# Nanobody substitutions against a Muribaculum intestinale protein domain

The site posed a problem of mixed chemistry. On a mostly helical surface, leucine, valine and phenylalanine side chains lay among arginines and acidic residues, so a binder had to cover nonpolar patches without stranding the charges beside them. The target was a glycoside hydrolase family 20 zincin-like fold domain-containing protein from Muribaculum intestinale, possibly represented here by only one domain. The binder was a 112-residue nanobody (VHH).

All structures and binding effects described here were computational predictions, not measurements.

Target sequence: MQGQITLVRDGKPQSRIVVNSDSPVDRRAADLLQDFVGRISDAKLPVVESKKLKKGDVVIGQGSTEGLTEDGFRLADGDGILYISSGGDKGTFNGVVQLLEDYLGVQYYAADAEDESLQFIVYNHF

Starting nanobody: EVQLVESGGGLVQAGGSLRLSCVASGITVSDSLLAWYRQPPGNERDWVATILRRNTIYADSVKGRFTVSRDNAKNTLYLQMNSLEPEDTATYYCWDFQNNIWGQGTLVTVSS

The predicted pose of the binder on its target:
């Protein structure tokens, strides 16, 4: 079941970026997401470690890797949590780049009308 | 090994134009997430632009005046700066986000 992911609402952070691994790539991916959201919305999403996930979280380095190649990544919504996973050791950074390109970059241009929210639906099924 | 080398800085009059270059090695600019930053004299580095594969986002202070482009054959990122103002005076750096590598910078001075 897909749901709306809300990173920022009315200029305020609504999500956490969760990294529970020691992966430098996962950390760089988290830093990238935090930086980009900050640039386009002025909201700073916290980067945290938490085994207690909640709706609104963006989890980097966890989630299904079924069917992924070593270079592959997946963006998937699970019960209001966005998972960014990889089949190997570098895919989470590329997954965040794809998120920026396909979902957030488009909203940057659409938000010229002073919309202070970042909201989207991840389509991982057809 | 990733290296970034900026060039093209210099003295220019207000209202003028200048194009900066960032030549990369160890990465491919078309496949990389790169950024331009600038450091005004005596101040912290300020973000200028972030360059994705298909999209570029700009700081409000430069939007409409600065344009980023790539030349894949030369593995080079460009910053075209138009309608320059004295407030644009800074050392300009390119930056590779994934590897956290900065260039040495190139100085731009905009005179009144």
């Amino acid at each position: 079941m897909q749901g709306q992911i809300t990173l920022v609402r009315d200029g305020k952070p609504q999500s956490r970026i969760v990294v529970n691994s020691d992966s430098p790539v996962d950390r760089r991916a988290a830093d990238l997401l935090q930086d980009f959201v900050g640039r386009i919305s002025d909201a700073k999403l916290p980067v945290v470690e938490s085994k207690k996930l909640k709706k609104g979280d963006v989890v980097i380095g966890q989630g299904s890797t079924e069917g992924l190649t070593e270079d592959g990544f997946r963006l998937a919504d699970g019960d209001g949590i966005l998972y960014i996973s990889s089949g190997g050791d570098k895919g989470t950074f590329n997954g965040v780049v794809q998120l920026l390109e396909d979902y957030l970059g488009v909203q940057y241009y659409a938000a010229d009308a002073e919309d202070e929210s970042l909201q989207f639906i991840v389509y991982n099924h057809f | 090994e990733v290296q970034l080398v900026e060039s093209g800085g210099g003295l220019v009059q207000a209202g003028g134009s200048l194009r900066l270059s960032c030549v990369a090695s160890g990465i491919t600019v078309s496949d990389s997430l790169l950024a331009w930053y600038r450091q005004p004299p005596g101040n912290e580095r300020d973000w200028v632009a972030t360059i994705l594969r298909r999209n570029t986002i700009y700081a409000d202070s430069v939007k409409g005046r600065f344009t980023v482009s790539r030349d894949n054959a030369k593995n080079t990122l460009y910053l075209q700066m138009n309608s320059l103002e004295p407030e644009d005076t800074a050392t300009y750096y390119c930056w590779d986000f994934q590897n956290n590598i900065w260039g040495q910078g190139t100085l731009v001075t905009v005179s009144s």

Residues were numbered sequentially along each chain, not by an antibody scheme. Substitutions always refer to the binder. Each variant was built on and compared with the parent, meaning the best design up to that point.

## 1. Q98Y

The binder's Q98, in CDR3, touched only target F93. My read on Q98Y was a probable gain in affinity, and the variant became the parent.

Y98 kept the F93 contact, reached target R28 and K90, and made a backbone hydrogen bond to R28, while binder I57 lost touch with target I40. A broad aromatic ring likely suited both the phenylalanine and the long aliphatic stems of the basic residues.

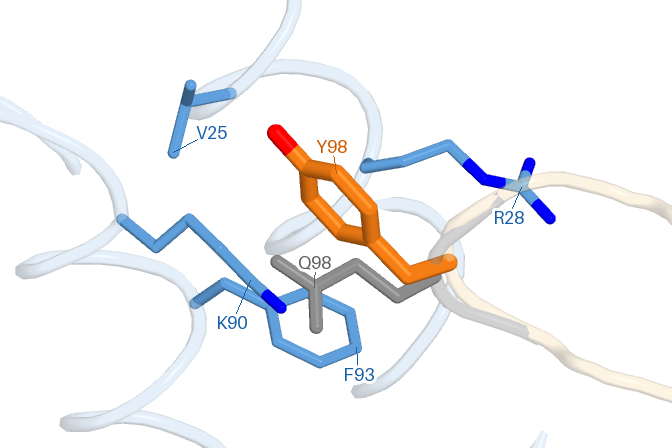
Q98Y beside target V25, R28, K90 and F93, with the old side chain gray, the new one orange and target residues blue, as in all close-ups. The close-ups each come from a single predicted structure, whose polar contacts are dashed; only those that persist from model to model count as bonds in the text.

## 2. Y98L

Binder Y98 lay against target R28, K90 and F93, with its backbone bonded to R28. In this binder, Y98L reduced predicted binding, so tyrosine stayed.

Leucine reached the same residues but lost the hydrogen bond. Nonpolar bulk alone was apparently insufficient, and the flat ring may have helped position the backbone.

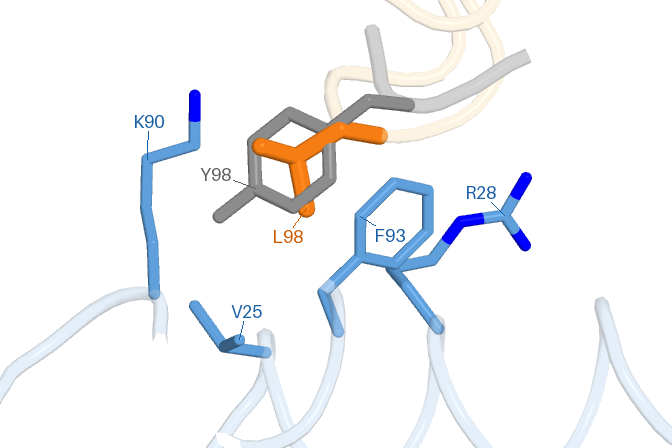
Y98L with target V25, R28, K90 and F93.

## 3. F97W

Binder F97, also in CDR3, nestled among target R28, D31, L32, D35 and F93 and made a backbone hydrogen bond to R28. The takeaway for F97W was that modelled binding deteriorated, and the parent was kept.

Tryptophan retained the bond and most neighbors but lost D35. Its larger fused ring probably fitted this spot less well.

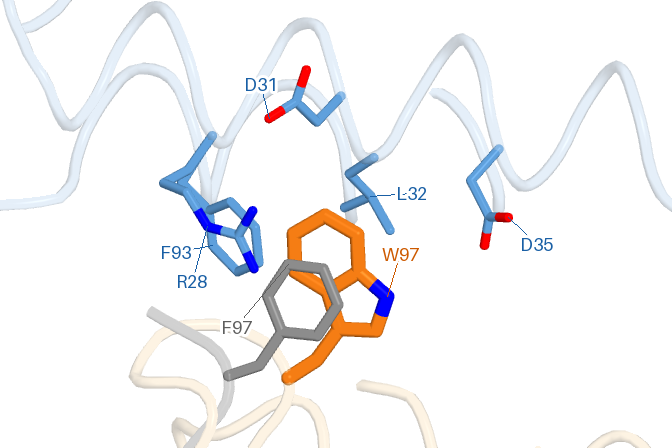
F97W among target R28, D31, L32, D35 and F93.

## 4. T56L

Binder T56, in CDR2, had no persistent contact with the target in the parent. With T56L applied, binding was presumably maintained, and the substitution was not carried forward.

Leucine found no lasting partner either, so its added nonpolar surface likely had nothing to bury against.

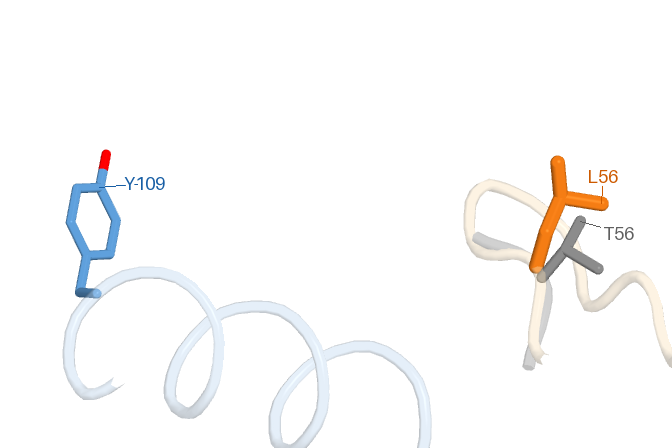
T56L with target Y109.

## 5. T56V+Y98K

Binder T56 made no lasting contact, whereas Y98 engaged target R28, K90 and F93. The computed verdict on T56V+Y98K was a loss, and neither substitution was kept.

V56 remained unengaged, and K98 touched only F93, giving up the backbone bond to R28. In CDR2, R54 lost its packing against target E101, and N55 its backbone bond to that residue. A lysine near R28 and K90 could have suffered charge repulsion, although the two substitutions were not separated.

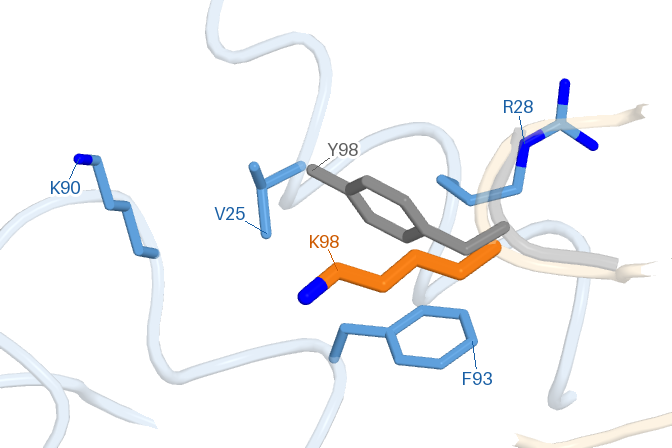
Y98K with target V25, R28, K90 and F93.

## 6. R53W

Binder R53, in CDR2, contributed only a backbone hydrogen bond to target E101. When R53W was examined, predicted binding was enhanced, and this variant became the parent.

Tryptophan preserved the bond and settled against target N94, V97, Q98 and E101. The indole probably covered a stretch of helix that arginine had left unused, including the valine and the carbon portions of its polar neighbors.

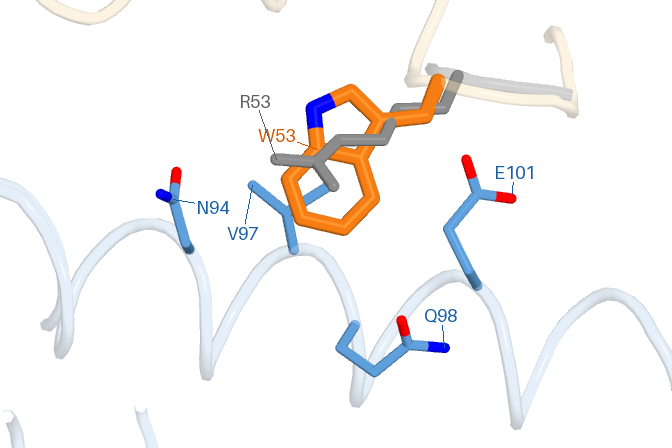
R53W against target N94, V97, Q98 and E101.

## 7. L52F

Binder L52, in CDR2, rested against target E101. I read L52F as a probable large loss in affinity, and leucine was retained.

The variant could not be placed reliably on the target, so no new contacts could be assigned. The position may have demanded a particular side-chain shape, which a rigid ring did not supply.

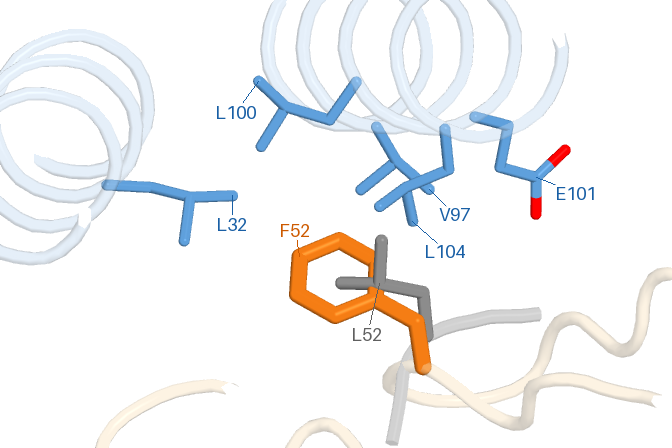
L52F with target L32, V97, L100, E101 and L104.

## 8. N55H

Binder N55, in CDR2, hydrogen-bonded to target E101 through both backbone and side chain, and touched target L104. In this binder, N55H did not appreciably alter expected binding, and the parent stood.

Histidine reproduced these interactions. It could donate a hydrogen bond much as asparagine did, which likely made the exchange an even one.

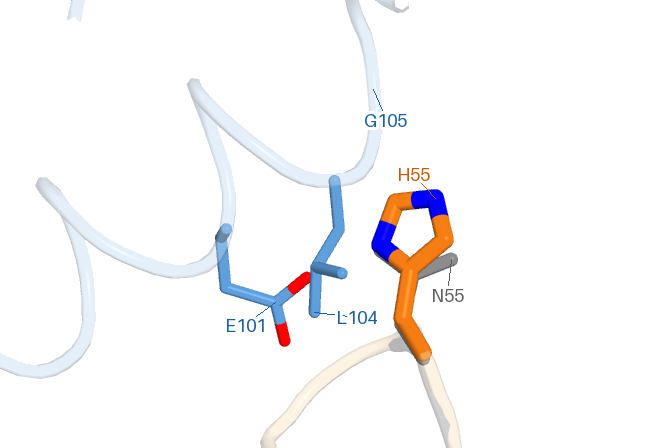
N55H near target E101, L104 and G105.

## 9. F97D

The ring of binder F97 contacted target R28, D31, L32, D35 and F93. For F97D, the takeaway was that predicted binding deteriorated sharply, and the variant was dropped.

The nanobody adopted a different pose, with D97 hydrogen-bonded to target Y108 and Y109 and leaning on Y108. Removing the ring and bringing a carboxylate toward target D31 and D35 plausibly made the original arrangement unfavorable. The new bonds did not compensate.

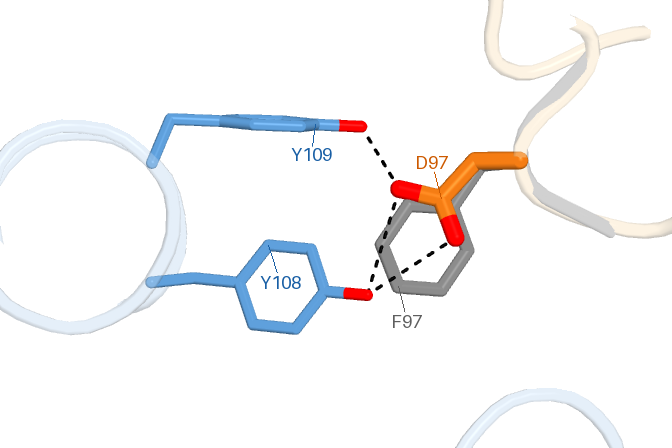
F97D with target Y108 and Y109, the old binder laid onto the new pose.

## 10. L52I

Binder L52 still sat against target E101. With L52I applied, binding was presumably much reduced, and the parent was unchanged.

No dependable binding arrangement emerged. Isoleucine matches leucine in size and closely in hydrophobicity but branches nearer the backbone, so shape seemed to matter more than volume.

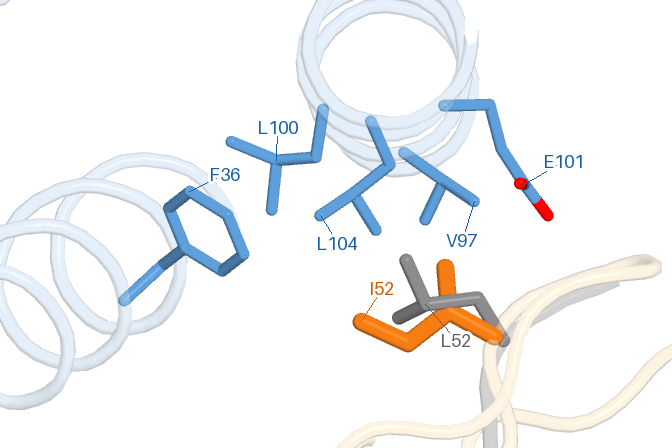
L52I laid onto the earlier design's pose, with target F36, V97, L100, E101 and L104.

## 11. L52H

This variant placed a polar ring at binder position 52, where leucine touched target E101. The modelled verdict on L52H was a heavy loss, so leucine remained.

The complex was too uncertain for contacts to be read. Histidine might in principle have bonded to the glutamate, but any such benefit apparently failed to replace leucine's fit.

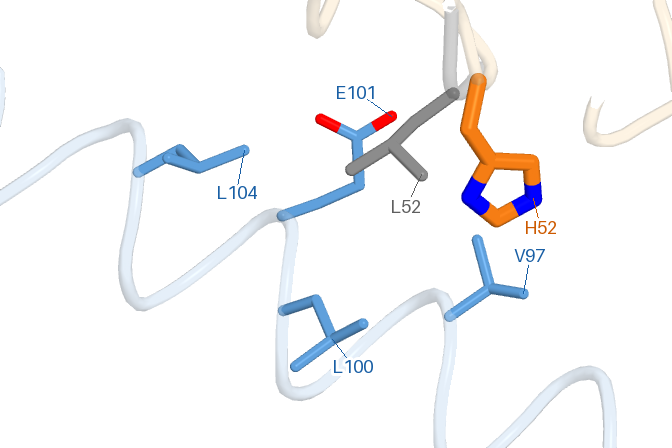
L52H laid onto the earlier design's pose, with target V97, L100, E101 and L104.

## 12. L52Y

Tyrosine offered a ring and a hydroxyl in place of binder L52, the neighbor of target E101. On examination, L52Y greatly diminished predicted binding and was set aside.

Again the nanobody had no well-defined placement. Leucine's modest contact with the target did not explain such sensitivity. It may also have supported the conformation of CDR2.

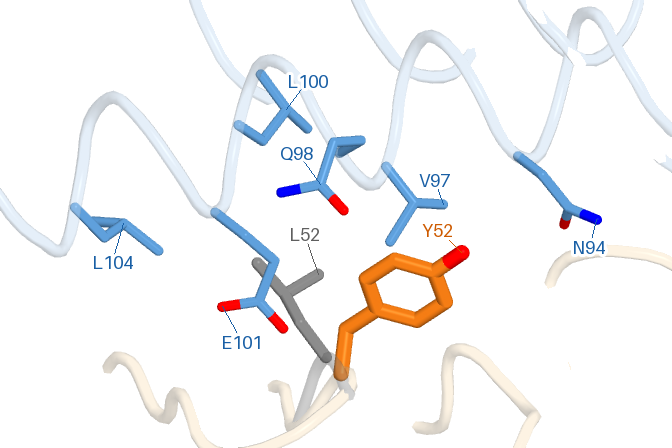
L52Y laid onto the earlier design's pose, with target N94, V97, Q98, L100, E101 and L104.

## 13. F97G

F97G removed the binder side chain that lay among target R28, D31, L32, D35 and F93. My read was a probable loss in affinity, and phenylalanine was kept.

Glycine only grazed R28 and F93. The adjacent binder Y98 picked up target V25 but lost its backbone bond to R28, suggesting that F97 both filled space and steadied its neighbor.

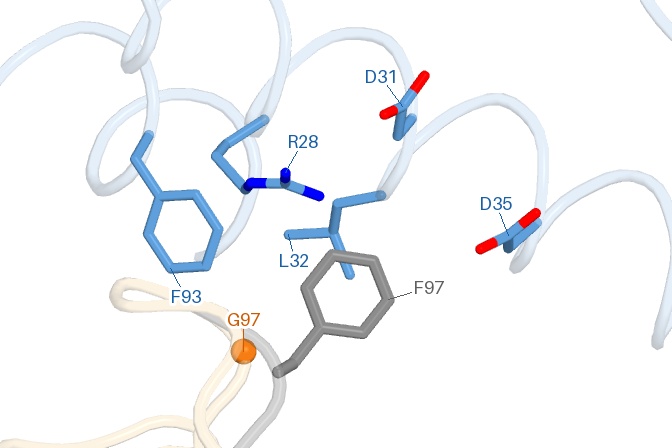
F97G with target R28, D31, L32, D35 and F93.

## 14. R54H

Binder R54, in CDR2, lay against target E101 and bonded to it through the backbone. In this binder, R54H left computed binding about the same and was not adopted.

Histidine kept both interactions. The main chain probably did the important work here, with little need for arginine's charge.

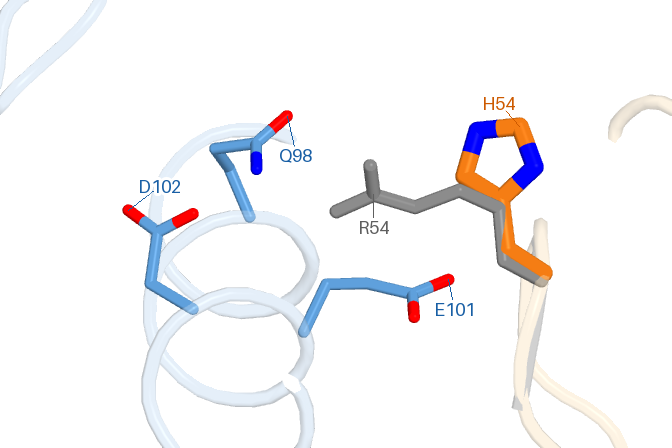
R54H near target Q98, E101 and D102.

## 15. F97M

Binder F97 spanned target R28, D31, L32, D35 and F93, with a backbone bond to R28. The takeaway for F97M was that expected binding worsened, and the parent stayed.

Methionine touched only D31 and L32, and the bond disappeared. A flexible nonpolar chain seemed unable to span the site as the flat ring had.

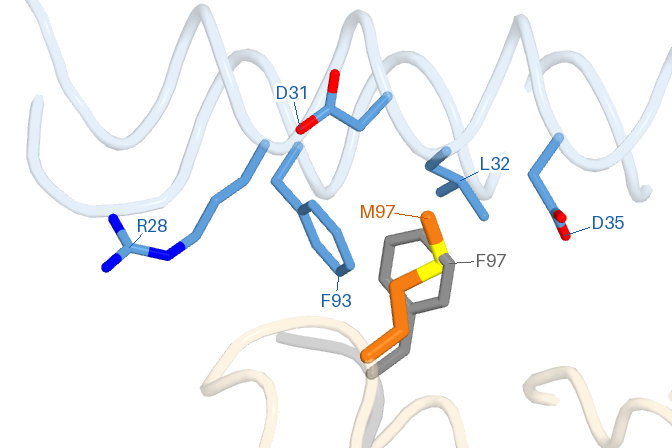
F97M with target R28, D31, L32, D35 and F93.

## 16. F97Y

F97Y added a hydroxyl to the binder ring that met target R28, D31, L32, D35 and F93. With it applied, binding was presumably maintained, and F97 remained in the parent.

Tyrosine kept the backbone bond to R28 and the packing with R28, L32 and F93. It also hydrogen-bonded to D35 and to the backbone of D31 and L32. The cost of stripping water from these polar groups may have offset the new bonds.

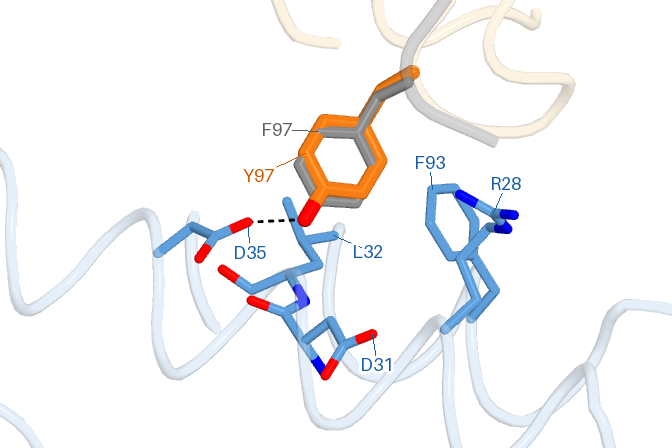
F97Y among target R28, D31, L32, D35 and F93.

## 17. W53F+Y98L

Binder W53 covered target N94, V97, Q98 and E101, while binder Y98 touched target K90 and F93 and bonded to R28 through its backbone. The predicted verdict on W53F+Y98L was a large loss, and both parent residues were retained.

F53 kept its backbone bond to E101 but no longer packed against it. L98 touched target V25, R28, K90 and F93 without the hydrogen bond. Binder L33 and L52 gained contact with target V97, and N55 with E101, to no net benefit. Y98L alone had been a milder setback in an earlier parent, so the smaller ring at 53 may have added to the loss, though W53F was never isolated.

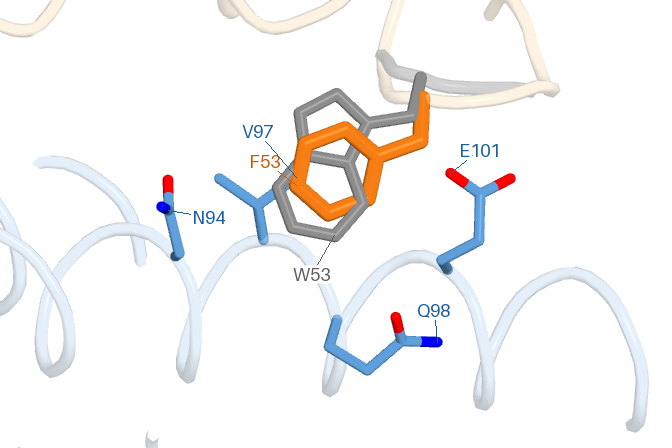
W53F with target N94, V97, Q98 and E101.

## 18. L33I+N55G

Binder L33, in CDR1, touched target L32, while binder N55 hydrogen-bonded to target E101 and contacted L104. Examined together, L33I+N55G enhanced modelled binding, and the variant became the parent.

I33 traded L32 for target F93 and V97. G55 kept only the backbone bond to E101, and binder I57 gained contacts with target R39 and I40. Isoleucine may have fitted the nonpolar patch better, or glycine may have let CDR2 settle more closely. Neither was tried alone, so the credit could not be divided.

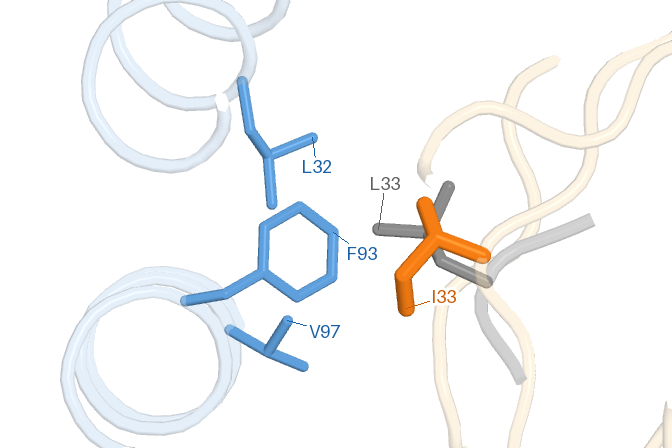
L33I with target L32, F93 and V97.

## The resulting design and what the predictions favored

The best design carried L33I+R53W+N55G+Q98Y. Its predicted binding was far better than that of the starting nanobody, and its interface was modelled with confidence.

Final nanobody: EVQLVESGGGLVQAGGSLRLSCVASGITVSDSILAWYRQPPGNERDWVATILWRGTIYADSVKGRFTVSRDNAKNTLYLQMNSLEPEDTATYYCWDFYNNIWGQGTLVTVSS

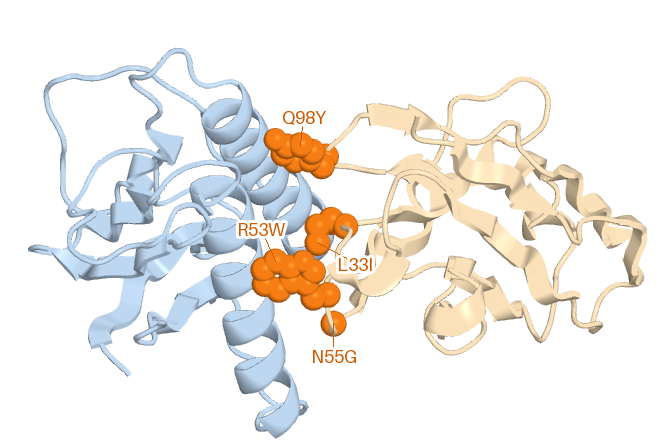
The whole final complex, with the target pale blue, the binder pale orange and the side chains that differ from the start as orange spheres.

In CDR3, the predictions favored adjacent aromatic residues, each with a backbone bond to target R28. Binder position 97 called for a six-membered ring, phenylalanine or tyrosine, between target L32 and F93. Position 98 did best with tyrosine against target R28, K90 and F93.

In CDR2, they favored leucine at 52, beside target L100 and E101, and tryptophan at 53, across target N94, V97, Q98 and E101. Binder residues 53 to 55 held E101 through their backbones. Positions 54 and 55 tolerated histidine, and the unengaged 56 tolerated leucine. Isoleucine at 33 and glycine at 55 were favored as a pair. Binder I57 met target F36, R39, I40 and L104, and framework Y37 and W47 engaged R39, though these three binder positions were never varied.

The predictions argued most strongly against replacing binder L52, even with isoleucine, and against aspartate at 97. They also disfavored tryptophan, methionine or glycine at 97, leucine at 98, and the pairs T56V+Y98K and W53F+Y98L. Overall, they favored closely fitted nonpolar and aromatic side chains that preserved the backbone hydrogen bonds to target R28 and E101.